Target, chloroplastic M-type thioredoxin from green plants: MALVARRAAVPSARSSARPAFARAAPRRSVVVRAEAGAVNDDTFKNVVLESSVPVLVDFWAPWCGPCRIIAPVVDEIAGEYKDKLKCVKLNTDESPNVASEYGIRSIPTIMVFKGGKKCETIIGAVPKATIVQTVEKYLN

Starting design, an 85-residue minibinder: DDEFRRLAVRFILRLNNHVDYPDEPVPDSLRPRLERLDAILDSADDSGELAAAMAEFLDENDDYIRAAFPDLRDDMDRLRRAARQ

This is the structural model for those sequences.
Amino acid sequence: MALVARRAAVPSARSSARPAFARAAPRRSVVVRAEAGAVNDDTFKNVVLESSVPVLVDFWAPWCGPCRIIAPVVDEIAGEYKDKLKCVKLNTDESPNVASEYGIRSIPTIMVFKGGKKCETIIGAVPKATIVQTVEKYLN
Amino acid sequence: DDEFRRLAVRFILRLNNHVDYPDEPVPDSLRPRLERLDAILDSADDSGELAAAMAEFLDENDDYIRAAFPDLRDDMDRLRRAARQ
Repeated sequence: MALVARRAAVPSARSSARPAFARAAPRRSVVVRAEAGAVNDDTFKNVVLESSVPVLVDFWAPWCGPCRIIAPVVDEIAGEYKDKLKCVKLNTDESPNVASEYGIRSIPTIMVFKGGKKCETIIGAVPKATIVQTVEKYLN
Repeated sequence: DDEFRRLAVRFILRLNNHVDYPDEPVPDSLRPRLERLDAILDSADDSGELAAAMAEFLDENDDYIRAAFPDLRDDMDRLRRAARQ
């Protein structure tokens, strides 16, 4: 005996209100996310060492699982610090000379450059807050 | 040439990750051999010096690496092919 006619809540309606179901966003302005650019052996000097703002370099490779955790974090930072910090990614498979020159033995590795000099090295997949705290020491 | 150095850096990075975070014990002799190869990569101006050092390293460690780290087998084959004349 199912005596509980819980009105399961057929919430009637109230009213309401606005017809939201047709709001597929055909004209919504898509926010273009800033992404970190790429750098390689040929462009590293001009893009990183000769930059007028500090540069965050993300050293990665396609076979590196933990690098996939860091990649979107670097993209977020690039958007949040546009104009104050340049963020770039270097694929160590494609750019062995820069990787060798800076002694990259483990990835992911993030380096911060300012004034043509390496200022910081962060090894491993670390939280965004750690990266942000590090780069903020070198802004402006 | 550029292809050989690219393959060598990739191999060394991948092998270093295995040695630094091993699932099973790694032979005590592997780290010193890898460190020697690393030093030549950093200092060699001549790709022939790197190729010779890599060939020696591979000859010394091939059977172990192929068994312990199957994901490196293709990299090793490509390195040997790139080093041949």

The site on the target combines nonpolar groups (Trp63, Pro96, Ile104) with the opposite charges of Asp93 and Arg105. From the binder's first helix, Leu13 lies among the target's loops, Val9 meets Pro96, Arg6 and Arg10 meet Asp93, and Arg14 and Asn17 rest against Trp63. From its second helix, Asp38 pairs with target Arg105. All structures and outcomes here are computed predictions, untested by experiment. Each mutant is made from, and compared with, the best design so far, and mutations always refer to the binder.

The first mutant carries R14S and D38E, which together lower predicted affinity. It cannot be placed reliably on the target, so its contacts are unknown. Serine may be too short to cover target Trp63 as arginine does, and the longer glutamate may shift the salt bridge to target Arg105, but the effects cannot be separated.

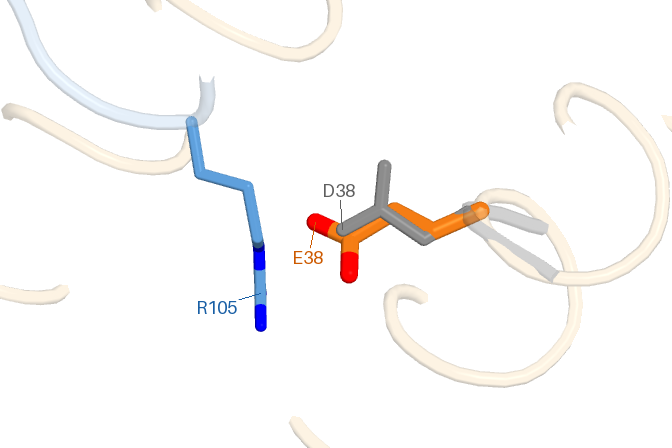
D38E laid onto the earlier design's pose, with the old side chain in gray, the new one in orange and target Arg105 in blue. In every panel, a dashed line is a polar contact in that particular model; a bond that most other predictions lack is treated as absent in the text.

Predicted affinity following N16E turns out far lower. Binder Asn16, in the first helix, only grazes target Arg105. An acid might seem a natural partner for that arginine, yet no dependable binding arrangement emerges, and contacts cannot account for the loss.

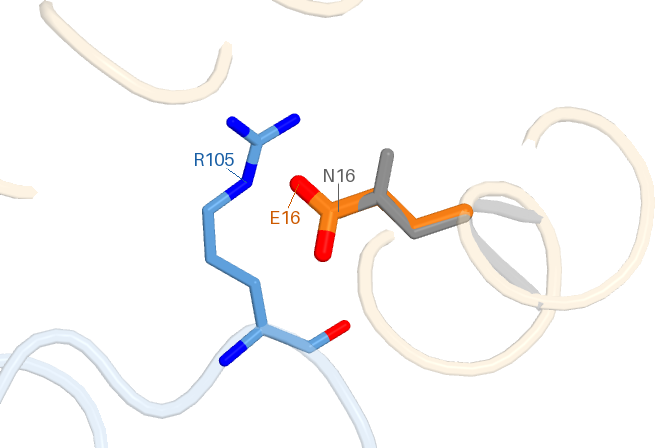
N16E laid onto the earlier design's pose, beside target Arg105.

The computed verdict on R6Y with R14W is reduced binding. Aromatic rings replace the arginines that touch target Asp93 and Trp63, and the binder's placement becomes uncertain. Lost charge near the aspartate or added bulk near the tryptophan could be responsible.

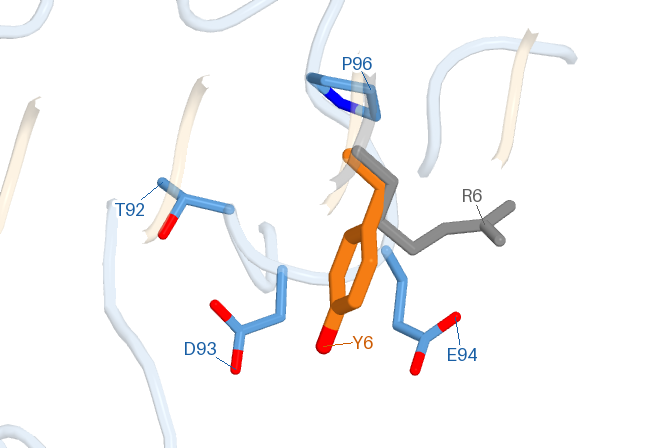
R6Y laid onto the earlier design's pose, with target Thr92, Asp93, Glu94 and Pro96.

Should L13S be adopted, the target is expected to be held more weakly. The leucine reaches target Trp63, Thr92, Ile104, Arg105 and Ser106, whereas the serine mutant has no well-defined position. A small polar side chain is probably ill suited to this partly nonpolar pocket.

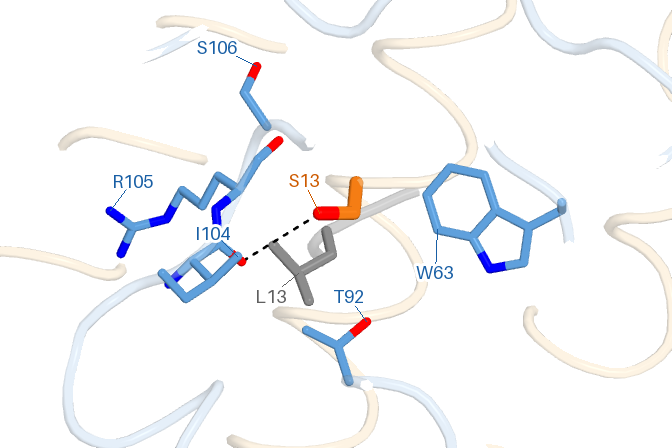
L13S among target Trp63, Thr92, Ile104, Arg105 and Ser106.

Combining R10A and N16L lowers modelled affinity. Alanine cannot keep the salt bridge from binder Arg10 to target Asp93, and leucine removes a polar amide near target Arg105. The complex is too uncertain to show which matters, and the starting design remains the best so far.

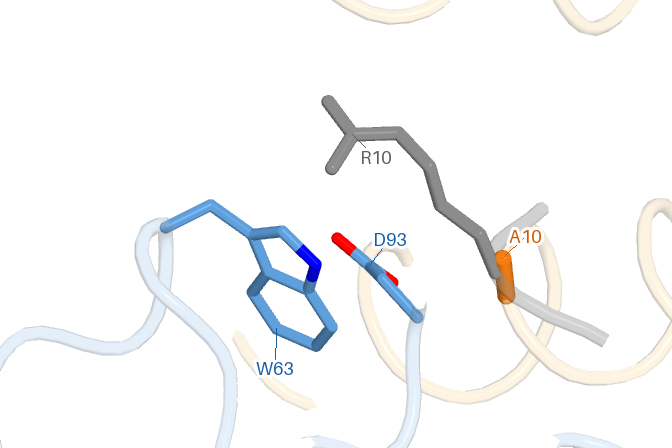
R10A with target Trp63 and Asp93.

Predicted affinity following Y21F and D38S turns out far higher. Binder residue 21, in a loop, makes no lasting target contact as either tyrosine or phenylalanine. Binder Ser38 gives up the aspartate's salt bridge but still lies against target Arg105. That charge pair is evidently dispensable, although neither mutation can be credited alone. Both are carried forward.

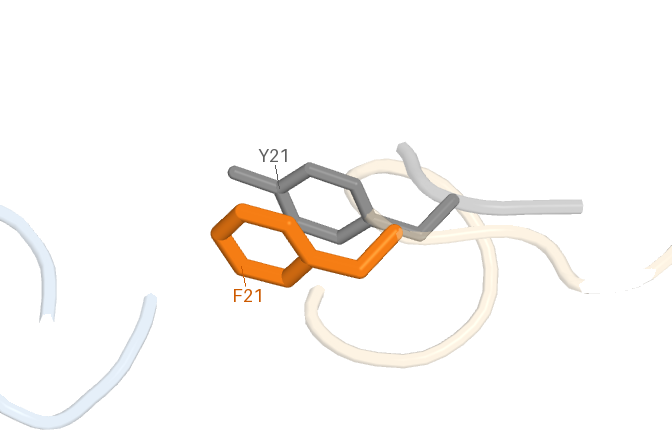
Y21F, with no target residue close enough to be drawn.

For L13F with R14K, the computed verdict is greatly reduced binding. Lysine keeps the contact with target Trp63, while phenylalanine newly reaches target Ala99 and Ile107 and leaves Ser106. The ring may be too bulky for the pocket, though the lysine could also contribute. Neither is kept.

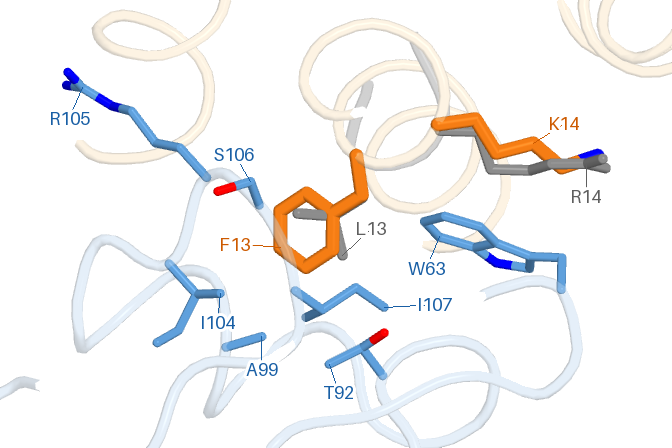
L13F and R14K with target residues including Trp63, Ala99, Ser106 and Ile107.

Should D42Q be adopted, the target is expected to be held much more tightly. This second-helix position trades a salt bridge with target Arg105 for a hydrogen bond to the backbone of target Glu101, and binder Leu41 comes to rest against target Ser100. Glutamine is longer than aspartate and can donate hydrogen bonds, which plausibly seats the helix better. D42Q joins the best design so far.

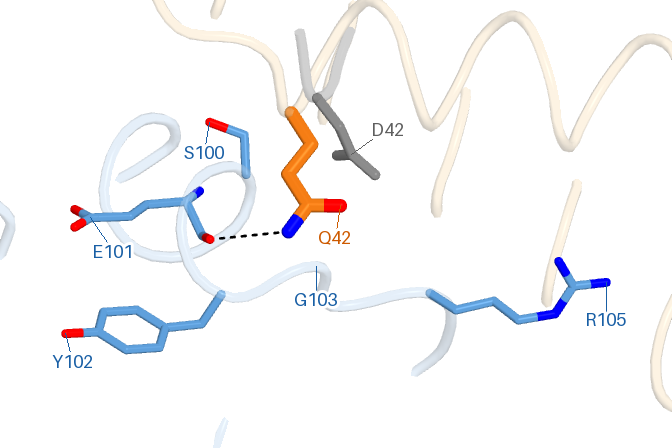
D42Q with target Ser100, Glu101, Tyr102, Gly103 and Arg105.

Together, R10S and D20P sharply lower predicted affinity. The salt bridge from binder Arg10 to target Asp93 gives way to a serine hydrogen bond, and the one from binder Asp20 to target Arg105 disappears. Either loss may matter, and proline could also distort the end of the first helix. The pair is discarded.

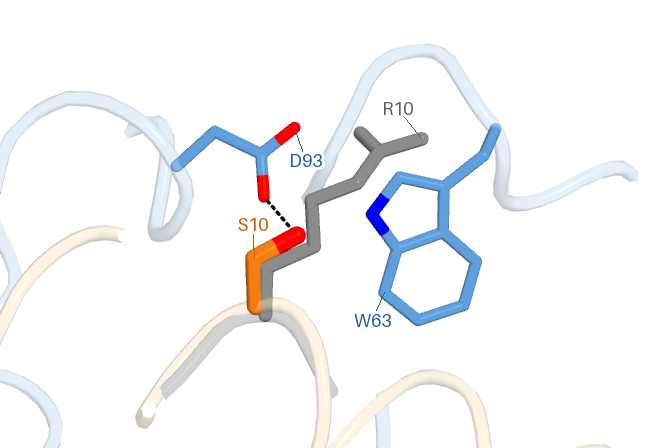
R10S with target Trp63 and Asp93.

Modelled affinity following L13A turns out about the same. Alanine touches only target Trp63, but binder Asn16 and Asp20 gain contacts with target Ser106, even as Asn16 loses its hydrogen bond to the target's Arg105 backbone. This rearrangement may compensate for the smaller side chain. Leucine stays in place.

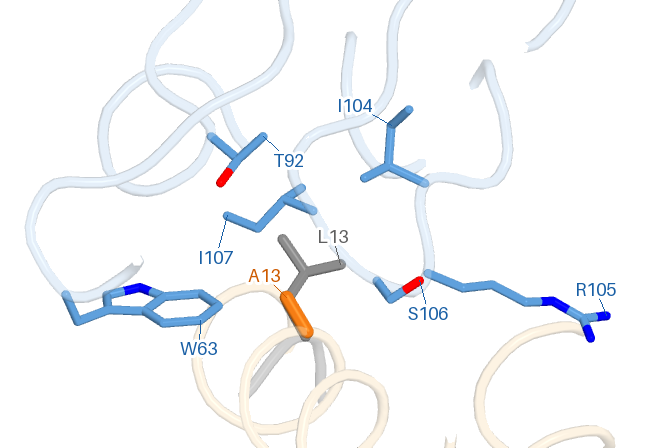
L13A with target residues including Trp63, Arg105 and Ser106.

The computed verdict on N16H with F21Y is reduced binding. Histidine stays against target Arg105 but lacks the asparagine's hydrogen bond to its backbone. Binder Asn17 also loses its contact with target Trp63 and its bond to the backbone of target Ile107. The restored tyrosine makes no stable contact, which suggests, without proving, that histidine is the cause.

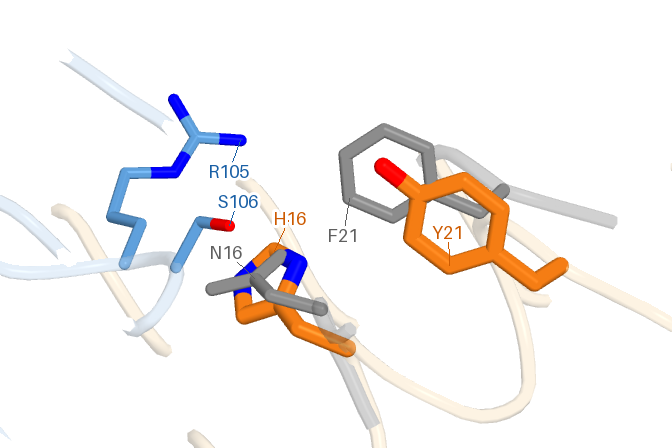
N16H and F21Y with target Arg105 and Ser106.

With R5L, the target is expected to be held about equally tightly. Early in the first helix, leucine keeps the arginine's contact with target Pro96, loses its hydrogen bond to Ser100 and touches Asn97, while binder Ser38 regains contact with target Arg105. Gains and losses appear to balance, and the mutation is not kept.

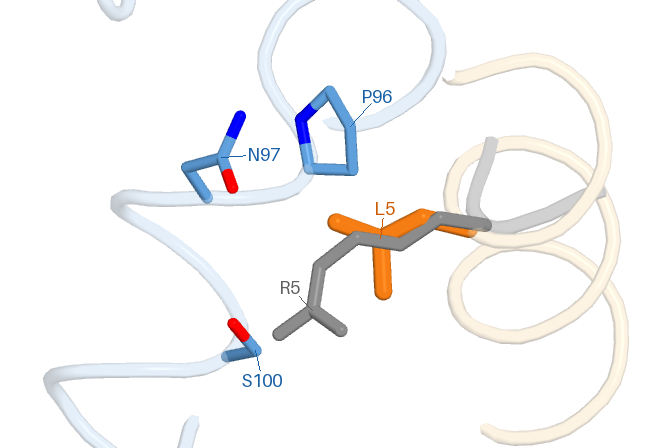
R5L with target Pro96, Asn97 and Ser100.

The mutation L13I raises predicted affinity. Isoleucine retains all of the leucine's partners and adds target Ile107, and binder Asp20 gains a hydrogen bond to target Ser106. Branching closer to the backbone probably fits the pocket better without adding volume. L13I is carried forward.

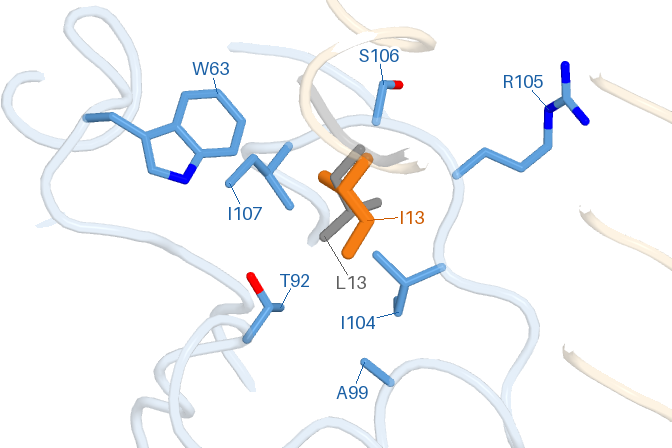
L13I with target residues including Trp63, Ile104, Ser106 and Ile107.

Computed affinity following E35F turns out essentially unchanged. Glutamate and phenylalanine alike only brush target Arg105 from the second helix. Binder Asn16 gains a hydrogen bond to that arginine and binder Gln42 meets target Gly103, but the bond from binder Asp20 to target Ser106 is lost. Glutamate is retained.

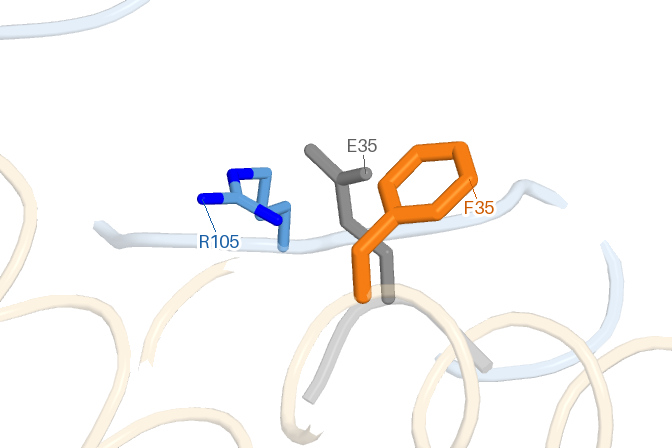
E35F beside target Arg105.

The predicted verdict on E35D with I65V is roughly unchanged binding. The shorter acid remains at the fringe of target Arg105, and binder residue 65, in the third helix, has no persistent target contact in either form. Binder Asn17 loses its packing against target Ile107 at no evident cost. Neither mutation is adopted.

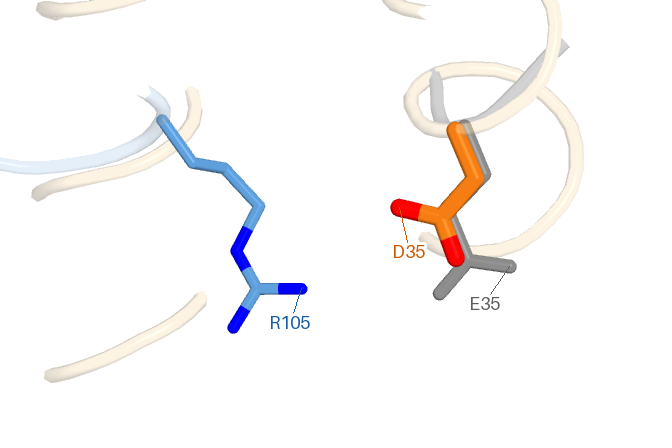
E35D beside target Arg105.

Should R14G be adopted, the target is expected to be held more weakly. Glycine scarcely reaches target Trp63, which the arginine covers, and binder Asp20 loses its hydrogen bond to target Ser106. The long side chain likely offers the indole ring a useful surface, and glycine may also loosen the helix.

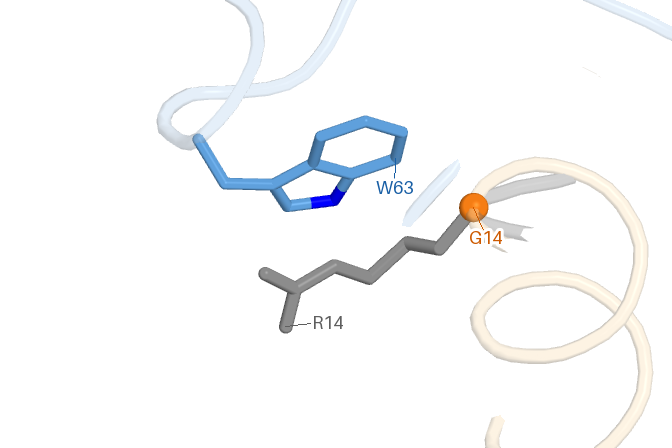
R14G beside target Trp63.

Introducing N17I lowers modelled affinity. The asparagine touches target Trp63, Ser106 and Ile107 and hydrogen bonds to the Ile107 backbone, whereas isoleucine keeps only Trp63. Contacts from binder Arg10 to target Asp93 and from binder Asp20 to target Ser106 also diminish. A nonpolar side chain cannot satisfy the backbone partner, which probably explains the decline.

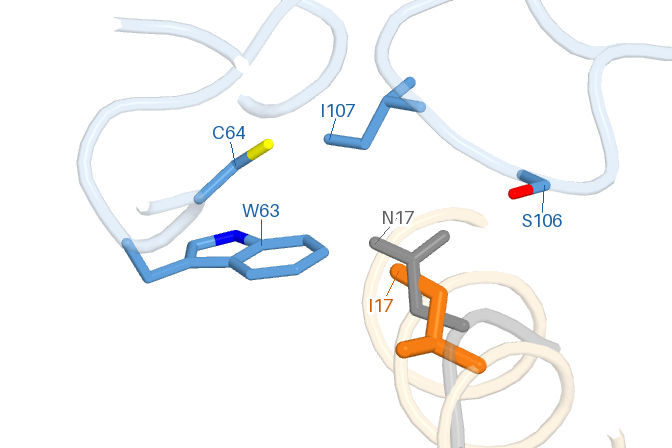
N17I with target Trp63, Cys64, Ser106 and Ile107.

Predicted affinity following R6F turns out lower. The arginine only skims target Asp93, Glu94 and Pro96, while phenylalanine lies directly against Asp93, and binder Asn16 loses its bond to the target's Arg105 backbone. This acidic patch may prefer a nearby positive charge to closer nonpolar contact.

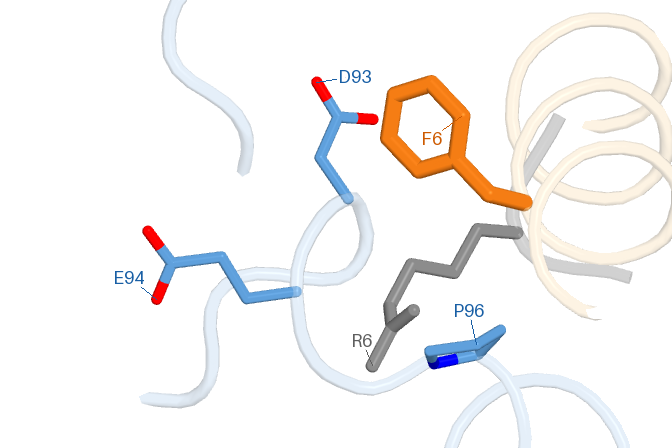
R6F with target Asp93, Glu94 and Pro96.

The computed verdict on V9Y is greatly reduced binding. Tyrosine keeps the valine's contact with target Pro96, adds Ala99 and Ser100, and hydrogen bonds to the backbones of Ala99 and Ile104. However, binder Leu41 leaves target Ser100, and binder Gln42 loses its bond to target Glu101. The large ring seems to win its contacts by displacing the second helix.

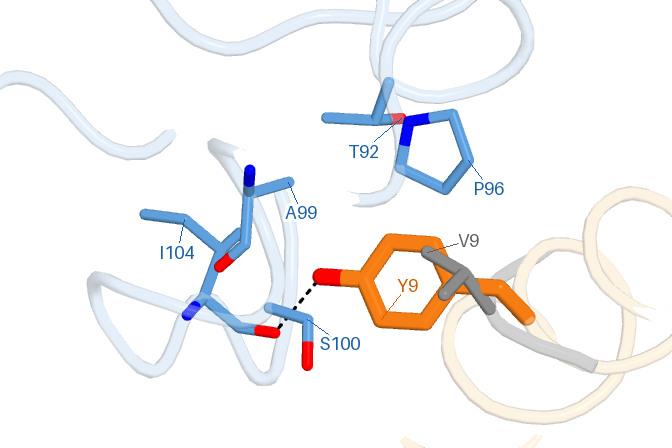
V9Y with target Thr92, Pro96, Ala99, Ser100 and Ile104.

The best design overall carries L13I, Y21F, D38S and D42Q, has a confidently modelled interface, and is predicted to bind far better than the start: DDEFRRLAVRFIIRLNNHVDFPDEPVPDSLRPRLERLSAILQSADDSGELAAAMAEFLDENDDYIRAAFPDLRDDMDRLRRAARQ

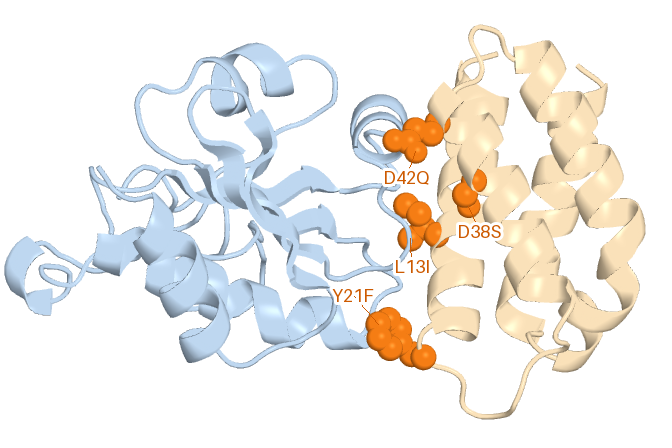
The final complex, with the target in pale blue, the binder in pale orange and side chains that differ from the start as orange spheres.

For this target, the predictions favor a first helix with compact nonpolar side chains at its center: Ile13 in the pocket bounded by target Trp63, Thr92 and Ile104 to Ile107, and Val9 against target Pro96. Around them, they favor binder Arg10 paired with target Asp93, Arg6 near the same acidic patch, and the long Arg14 against target Trp63. The binder's Asn16 and Asn17 supply amides for the backbone of target Arg105 and Ile107, and its Asp20 hydrogen bonds to target Ser106.

On the second helix, the predictions favor a neutral Gln42 reaching the target's Glu101 backbone, with Leu41 against target Ser100, over an acid paired with Arg105. Binder Ser38 and Phe21 are supported only as a pair, and positions 5 and 35 tolerate the replacements tried. The predictions argue against aromatic rings at binder positions 6 and 9, serine and possibly phenylalanine at 13, glycine at 14, glutamate at 16 and isoleucine at 17, and against any gain in local contact that pushes the second helix off the target.